Biochemist: The target is a bacterial group II intron maturase-specific domain-containing protein.

Target sequence: MSKAALKSMRQKIRTLRVRTRTELSLGEIAKWLNPIINGWLAYYGCYTRSALYGLCRHVNMTLVRWARRKFKPLRQHKIKAMLFLAKIADQYPNLFAHWRAGMIGAFA

Starting nanobody, numbered sequentially: EVQLVESGGGLVQAGGSLRLFCAASGFTLSGARMAWLRQAPGKRREWVALITSDGKTNYADSVKDRFTISRDNAKNTVSLQMNSLKPEDTAIYFCARIFALFVVLWGQGTQVTVSS

Computed backbone of the complex, before any changes:
């Protein structure tokens, strides 16, 4: 997968403006984004593992920005917001499609 | 301030053992998905061991049966017991807080050197 294609896919997520949809619950955001994430997992999982991780990281950081906007105690605290979502992912690993994709030794 | 601090690294002869420790401050390790990763010179950082929220463990094939990850909730620490060490285990070892698939917090790392 080319750098241009990766940029286009990250831009697709940015154009949805997930960060501003603070009226939605995290479950509603998952329903909204999971079809997109599942499409990525089905198409790219066997060919461009590092690119797939980059896209999934982008989604996670989009959720962090959403949480910071939605919840006043997190607004100025990026690390707290990341830990807030990490706790949810620990408790509900199937909530987002990429959260259950397994912890396989592709950390790089 | 939120941080992870690794300790316990050092020089050890092949066949020897070391125990690494990771202390967390600013957040609670109980229920946290945590991992140990390592990076040898000139190589990519690789996964070593994982402990999940409910205490399940998983290991890279290269360290299985030799390394044990564990958590001490009372001390807010994660540890890595490394037995039967080999020269190829030489690396900087990092403790990490995991958000699903991804590291969100690293320690500075602790050097482990295994001499033949």
């Amino acid at each position: 997968m080319s750098k241009a294609a990766l940029k286009s896919m990250r831009q697709k997520i940015r154009t949805l403006r997930v960060r501003t949809r603070t009226e939605l619950s995290l479950g509603e955001i998952a329903k909204w984004l999971n079809p997109i994430i599942n499409g990525w997992l089905a198409y790219y999982g066997c060919y461009t593992r590092s690119a797939l991780y980059g896209l999934c990281r982008h989604v996670n950081m989009t959720l962090v920005r959403w949480a910071r906007r939605k919840f006043k105690p997190l607004r100025q605290h990026k690390i707290k917001a990341m830990l807030f979502l990490a706790k949810i992912a620990d408790q509900y690993p199937n909530l987002f499609a990429h959260w259950r994709a397994g912890m396989i030794g592709a950390f790089a | 301030e939120v941080q992870l601090v690794e300790s316990g690294g050092g020089l050890v002869q092949a066949g020897g053992s070391l125990r690494l420790f990771c202390a967390a401050s600013g957040f609670t390790l109980s229920g946290a998905r945590m991992a140990w990763l390592r990076q040898a010179p000139g190589k990519r950082r690789e996964w070593v061991a994982l402990i999940t929220s409910d205490g399940k463990t998983n290991y890279a094939d290269s360290v299985k049966d030799r390394f044990t990850i564990s958590r001490d909730n009372a001390k807010n620490t994660v540890s890595l017991q490394m037995n039967s060490l080999k020269p190829e285990d030489t690396a900087i070892y990092f403790c990490a807080r995991i958000f699903a698939l991804f590291v969100v917090l690293w320690g500075q790392g602790t050097q482990v050197t295994v001499s033949s």

All structures and outcomes here are computed predictions rather than measurements.

What happens when the binder's Phe102, in CDR3, goes to Met?

Structural biologist: The candidate ranks better than the start and becomes the parent, the design that new replacements are made on. Phe102 lay against the target's Tyr53, Cys56, Arg57 and Asn60. Methionine keeps Arg57 and Asn60, lets go of Tyr53 and Cys56, and reaches Met61. The binder's Val103 and Val104 also pick up the target's Phe107 and Leu83, respectively. A flexible hydrophobic chain may follow this helix more easily than a rigid ring.

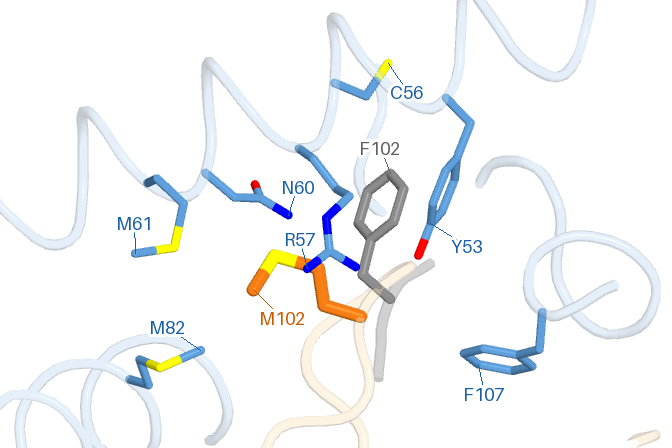
Phe102 to Met near the target's Arg57, Asn60 and Met61, with the old side chain gray, the new one orange and target residues blue. These views use one predicted model apiece and draw its polar contacts as dashes; the text counts only contacts that most of the models share.

Biochemist: What about Arg97 to Tyr, also in CDR3?

Structural biologist: That ranks worse. Arginine touches the target's Ala86 and forms a salt bridge with Asp90. Tyrosine keeps Ala86 and adds Leu83, but offers Asp90 only a neutral hydrogen bond. The binder's Ser53 also loses its hydrogen bond to that aspartate's backbone. Extra packing apparently cannot replace the charge pair.

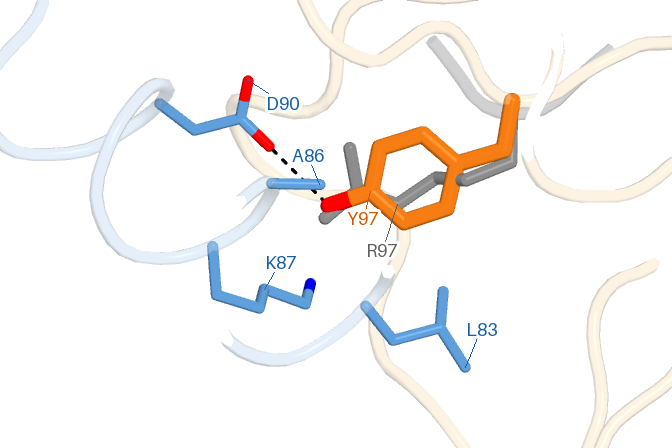
Arg97 to Tyr beside the target's Leu83, Ala86 and Asp90.

Biochemist: And Gly31 to Tyr, in CDR1?

Structural biologist: It ranks below the parent. Either residue only grazes the target's Asp90, and the binder's Arg97 gains contact with Leu83 on the target. These contacts don't explain the drop.

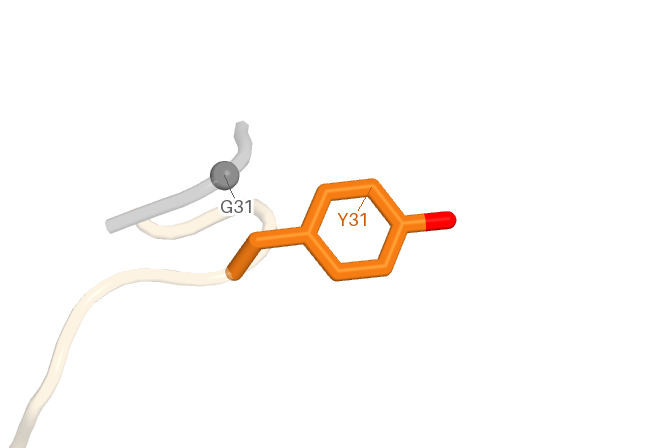
Gly31 to Tyr, with no target residue close enough to draw.

Biochemist: How does Arg97 to Ala fare?

Structural biologist: Far worse. Alanine loses the target's Ala86 and the Asp90 salt bridge, and just brushes Leu83. The binder's Arg33 forms its own salt bridge with Asp90, but gives up a backbone hydrogen bond to it, and Ser53 loses its bond too. Together with tyrosine, this suggests that a positive charge is most useful when it comes from position 97.

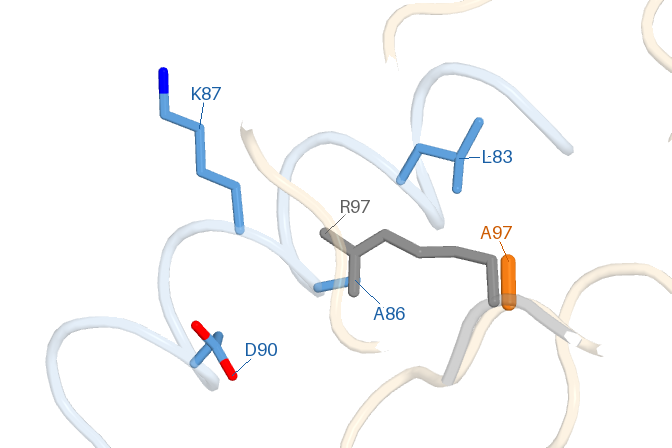
Arg97 to Ala near the target's Leu83, Ala86 and Asp90.

Biochemist: Suppose we take Met102 to Ile?

Structural biologist: The candidate ranks worse. Isoleucine holds the target's Arg57 and Asn60 but misses Met61, and the binder's Ile98 comes away from the target's Phe107. Being hydrophobic seems insufficient here, and the shorter, branched side chain probably lacks methionine's reach.

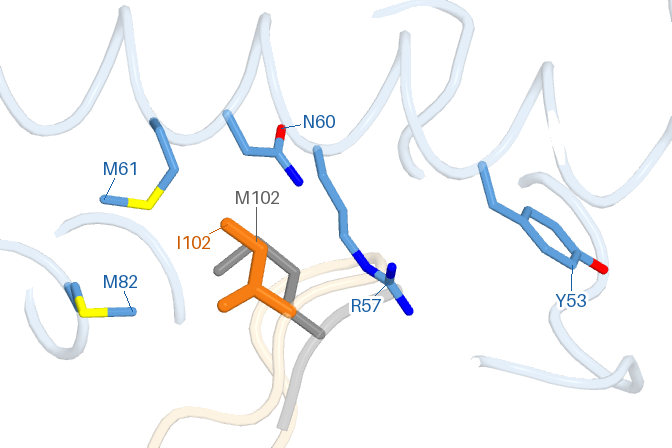
Met102 to Ile beside the target's Arg57, Asn60 and Met61.

Biochemist: Next door in CDR3, what does Val103 to Ile do?

Structural biologist: It ranks about the same, so the parent keeps valine. Valine rests on the target's Phe107, whereas isoleucine only skims Met82, and the binder's Ile98 loses Phe107 as well. Those Phe107 contacts appear to count for little.

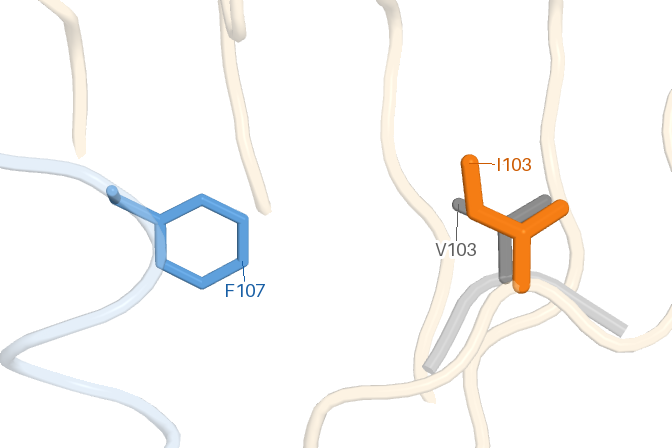
Val103 to Ile with the target's Phe107.

Biochemist: And Leu101 to Val, in the same loop?

Structural biologist: This one ranks better and becomes the parent, with Met102 carried along. Leucine touched the target's Tyr53, Cys56, Ala101, Gly102 and Ala106. Valine retains only Cys56 and Gly102 and adds Arg57, while the binder's Val103 leaves the target's Phe107. Perhaps the compact side chain lets the loop settle against the helix, though the contacts alone don't establish why it helps.

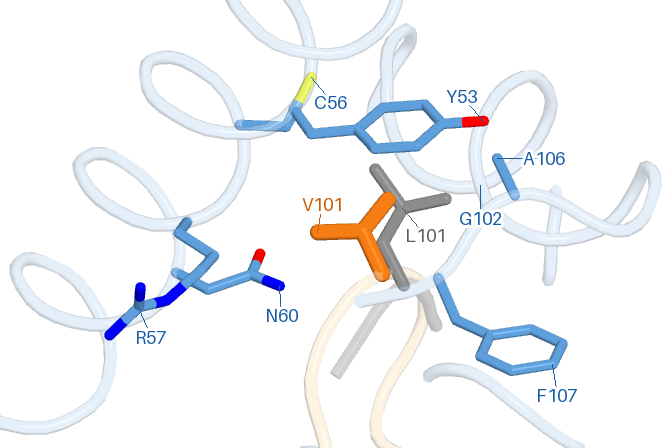
Leu101 to Val among the target's Tyr53, Cys56, Arg57, Gly102 and Ala106.

Biochemist: What comes of Arg33 to Tyr, in CDR1?

Structural biologist: It ranks far worse. Arginine lies against the target's Met103, while tyrosine finds no lasting partner. Elsewhere, the binder's Leu50 and Asn58 meet the target's Ile104, and the Val101 backbone bonds to the target's Arg57, without rescuing the candidate. Arginine's long chain, or its charge near Asp90, may matter, but the lost contact hardly explains so large a fall.

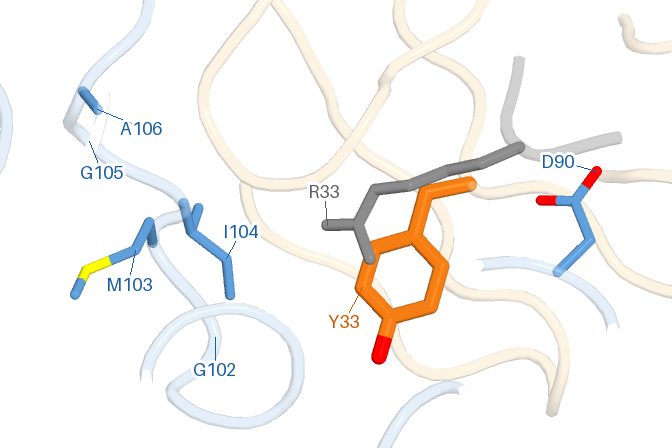
Arg33 to Tyr near the target's Asp90, Met103 and Ile104.

Biochemist: How about Val101 to Trp?

Structural biologist: It ranks level with the parent, and valine stays. Tryptophan keeps the target's Cys56 and Arg57, loses Gly102, and spreads over Tyr53, His98, Met103 and Phe107, with a hydrogen bond to the His98 backbone. So there is room for bulk, but a broader footprint brings no advantage. Since both residues improve on leucine's standing, size alone cannot be the rule.

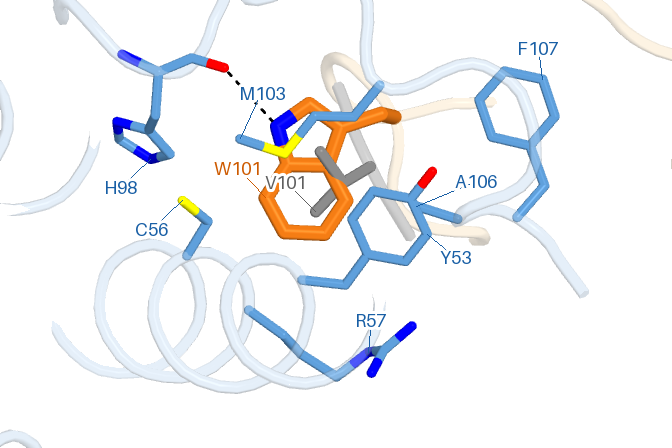
Val101 to Trp among the target's Tyr53, Cys56, Arg57, His98, Met103 and Phe107.

Biochemist: What happens with Phe99 to Tyr, in CDR3?

Structural biologist: The candidate ranks far worse, and no reliable bound arrangement is predicted. Phenylalanine nestles among the target's Asn60, Leu85, Ala86, Ala89 and Trp99, a mostly nonpolar pocket. Tyrosine adds only a hydroxyl, which I infer is either crowded there or buried without a partner.

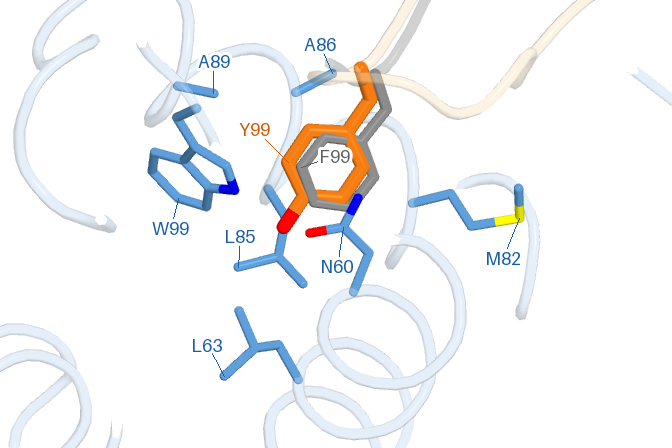
Phe99 to Tyr among the target's Asn60, Leu85, Ala86, Ala89 and Trp99.

Biochemist: And Phe99 to Leu?

Structural biologist: Worse than the parent, though not drastically. Leucine keeps the target's Asn60, Leu85, Ala86 and Trp99, and its backbone hydrogen bonds to Asn60, but Ala89 is lost. The binder's Val101 and Val104 also part from the target's Arg57 and Leu83. Leucine probably suits the pocket's chemistry while filling it less completely.

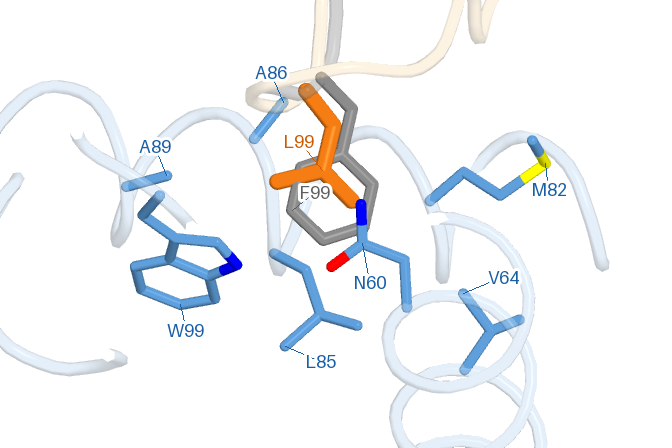
Phe99 to Leu with the target's Asn60, Leu85, Ala86, Ala89 and Trp99.

Biochemist: What does Gly31 to Tyr do now that the parent carries Val101?

Structural biologist: This time the ranking is essentially unchanged, and glycine stays. Both residues again make only glancing contact with the target's Asp90, and the binder's Val101 slips off the target's Arg57. The ring helps in neither background, presumably because it finds almost nothing to lean on.

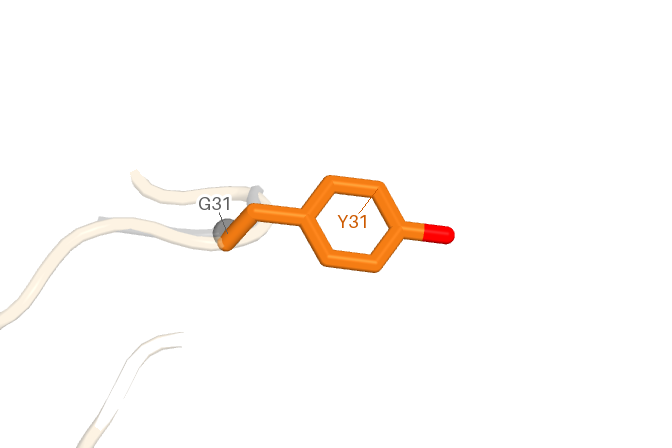
Gly31 to Tyr on the Val101 parent, with no target residue near enough to show.

Biochemist: In CDR2, what about Leu50 to Phe?

Structural biologist: It ranks about even, so it isn't carried forward. Leucine has no consistent contact with the target, while phenylalanine reaches Ile104 in a target loop. The pairing is chemically reasonable, but may be too peripheral to matter.

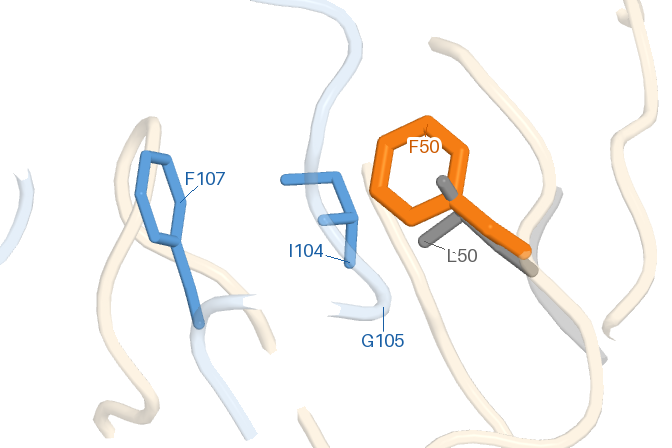
Leu50 to Phe near the target's Ile104 and Phe107.

Biochemist: How does Met102 to Lys turn out?

Structural biologist: Far worse, with no dependable pose to inspect. In this parent, methionine lies against the target's Arg57, Asn60, Met61 and Met82. Lysine is similarly long and flexible, but would bring a positive charge beside Arg57 and the nonpolar methionines. Repulsion and the cost of burying that charge are plausible causes.

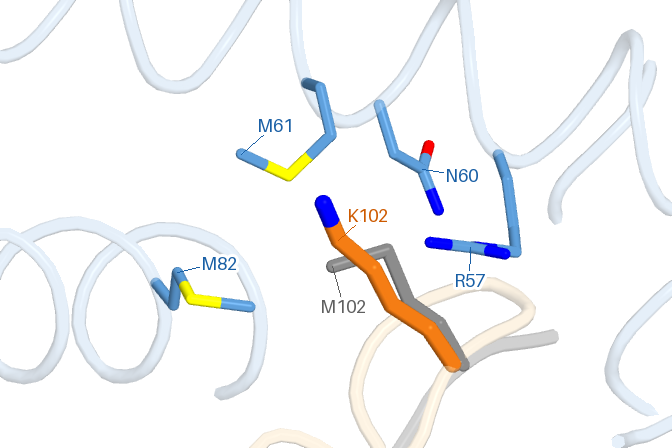
Met102 to Lys, laid onto the parent's pose, beside the target's Arg57, Asn60, Met61 and Met82.

Biochemist: And Val104 to Trp, in CDR3?

Structural biologist: That ranks far below the parent, and the binder cannot be placed with confidence. Valine sits against the target's Met82 and Leu83. Tryptophan is also hydrophobic, so the likelier problem is a ring too large for the space beside this helix.

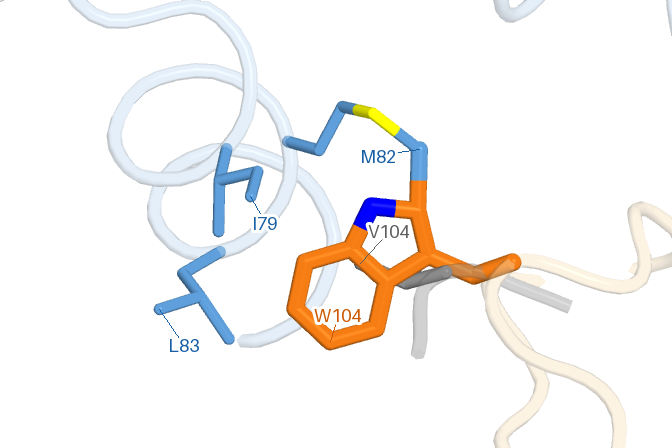
Val104 to Trp next to the target's Ile79, Met82 and Leu83.

Biochemist: What about Phe99 to Asn?

Structural biologist: It ranks far worse and yields no trustworthy pose. A small polar amide would give up the ring's packing against the target's Leu85, Ala86, Ala89 and Trp99. That fits a pocket that partly tolerates leucine but disfavors the polar groups tried.

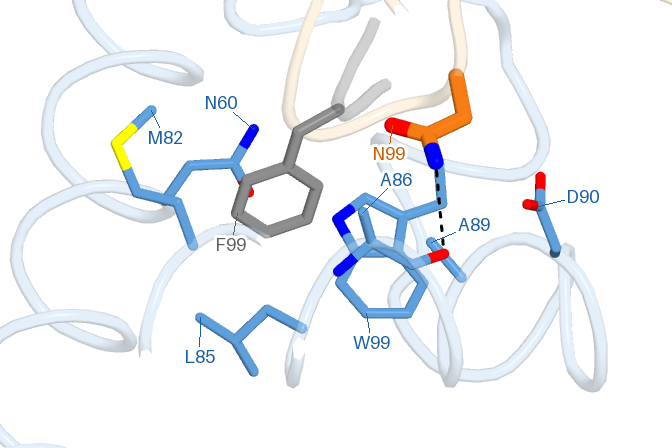
Phe99 to Asn among the target's Asn60, Leu85, Ala86, Ala89 and Trp99.

Biochemist: Which design comes out best overall?

Structural biologist: The one combining Phe102 to Met with Leu101 to Val. It ranks far better than the start, although its predicted interface is only moderately confident.

Final sequence: EVQLVESGGGLVQAGGSLRLFCAASGFTLSGARMAWLRQAPGKRREWVALITSDGKTNYADSVKDRFTISRDNAKNTVSLQMNSLKPEDTAIYFCARIFAVMVVLWGQGTQVTVSS

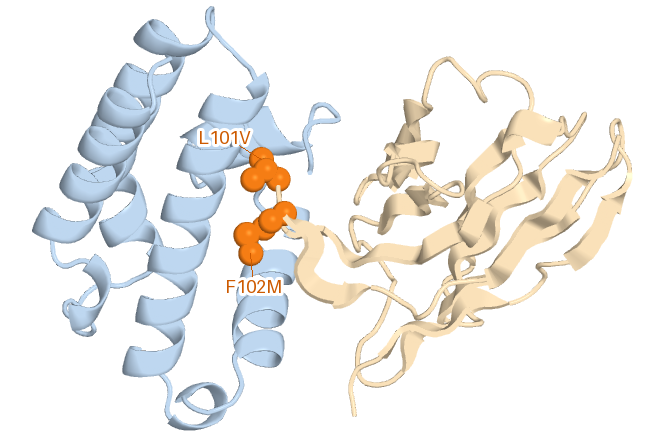
The whole final complex, with the target pale blue, the binder pale orange and the side chains that differ from the start as orange spheres.

Biochemist: So what does this target want from a binder?

Structural biologist: The predictions favor a largely hydrophobic CDR3 supported by a charge pair. The binder's Phe99 fills the pocket around the target's Leu85, Ala86, Ala89 and Trp99, and Arg97 pairs with the target's Asp90, whose backbone also bonds to the binder's Ser53. Arg33 is worth keeping against the target's Met103.

At binder position 102, they favor a long, flexible, uncharged side chain that reaches the target's Met61. Position 101 does well with valine against the target's Cys56 and Arg57, with tryptophan comparable, while position 104 suits a small hydrophobic residue against Met82 and Leu83.

The replacements to avoid, on these predictions, are polar or smaller side chains at 99, lysine or isoleucine at 102, great bulk at 104, and the loss of either arginine. Enlarging positions 31, 50 or 103 brings no predicted gain, and extra contacts help little unless the side chain's shape and chemistry suit the site.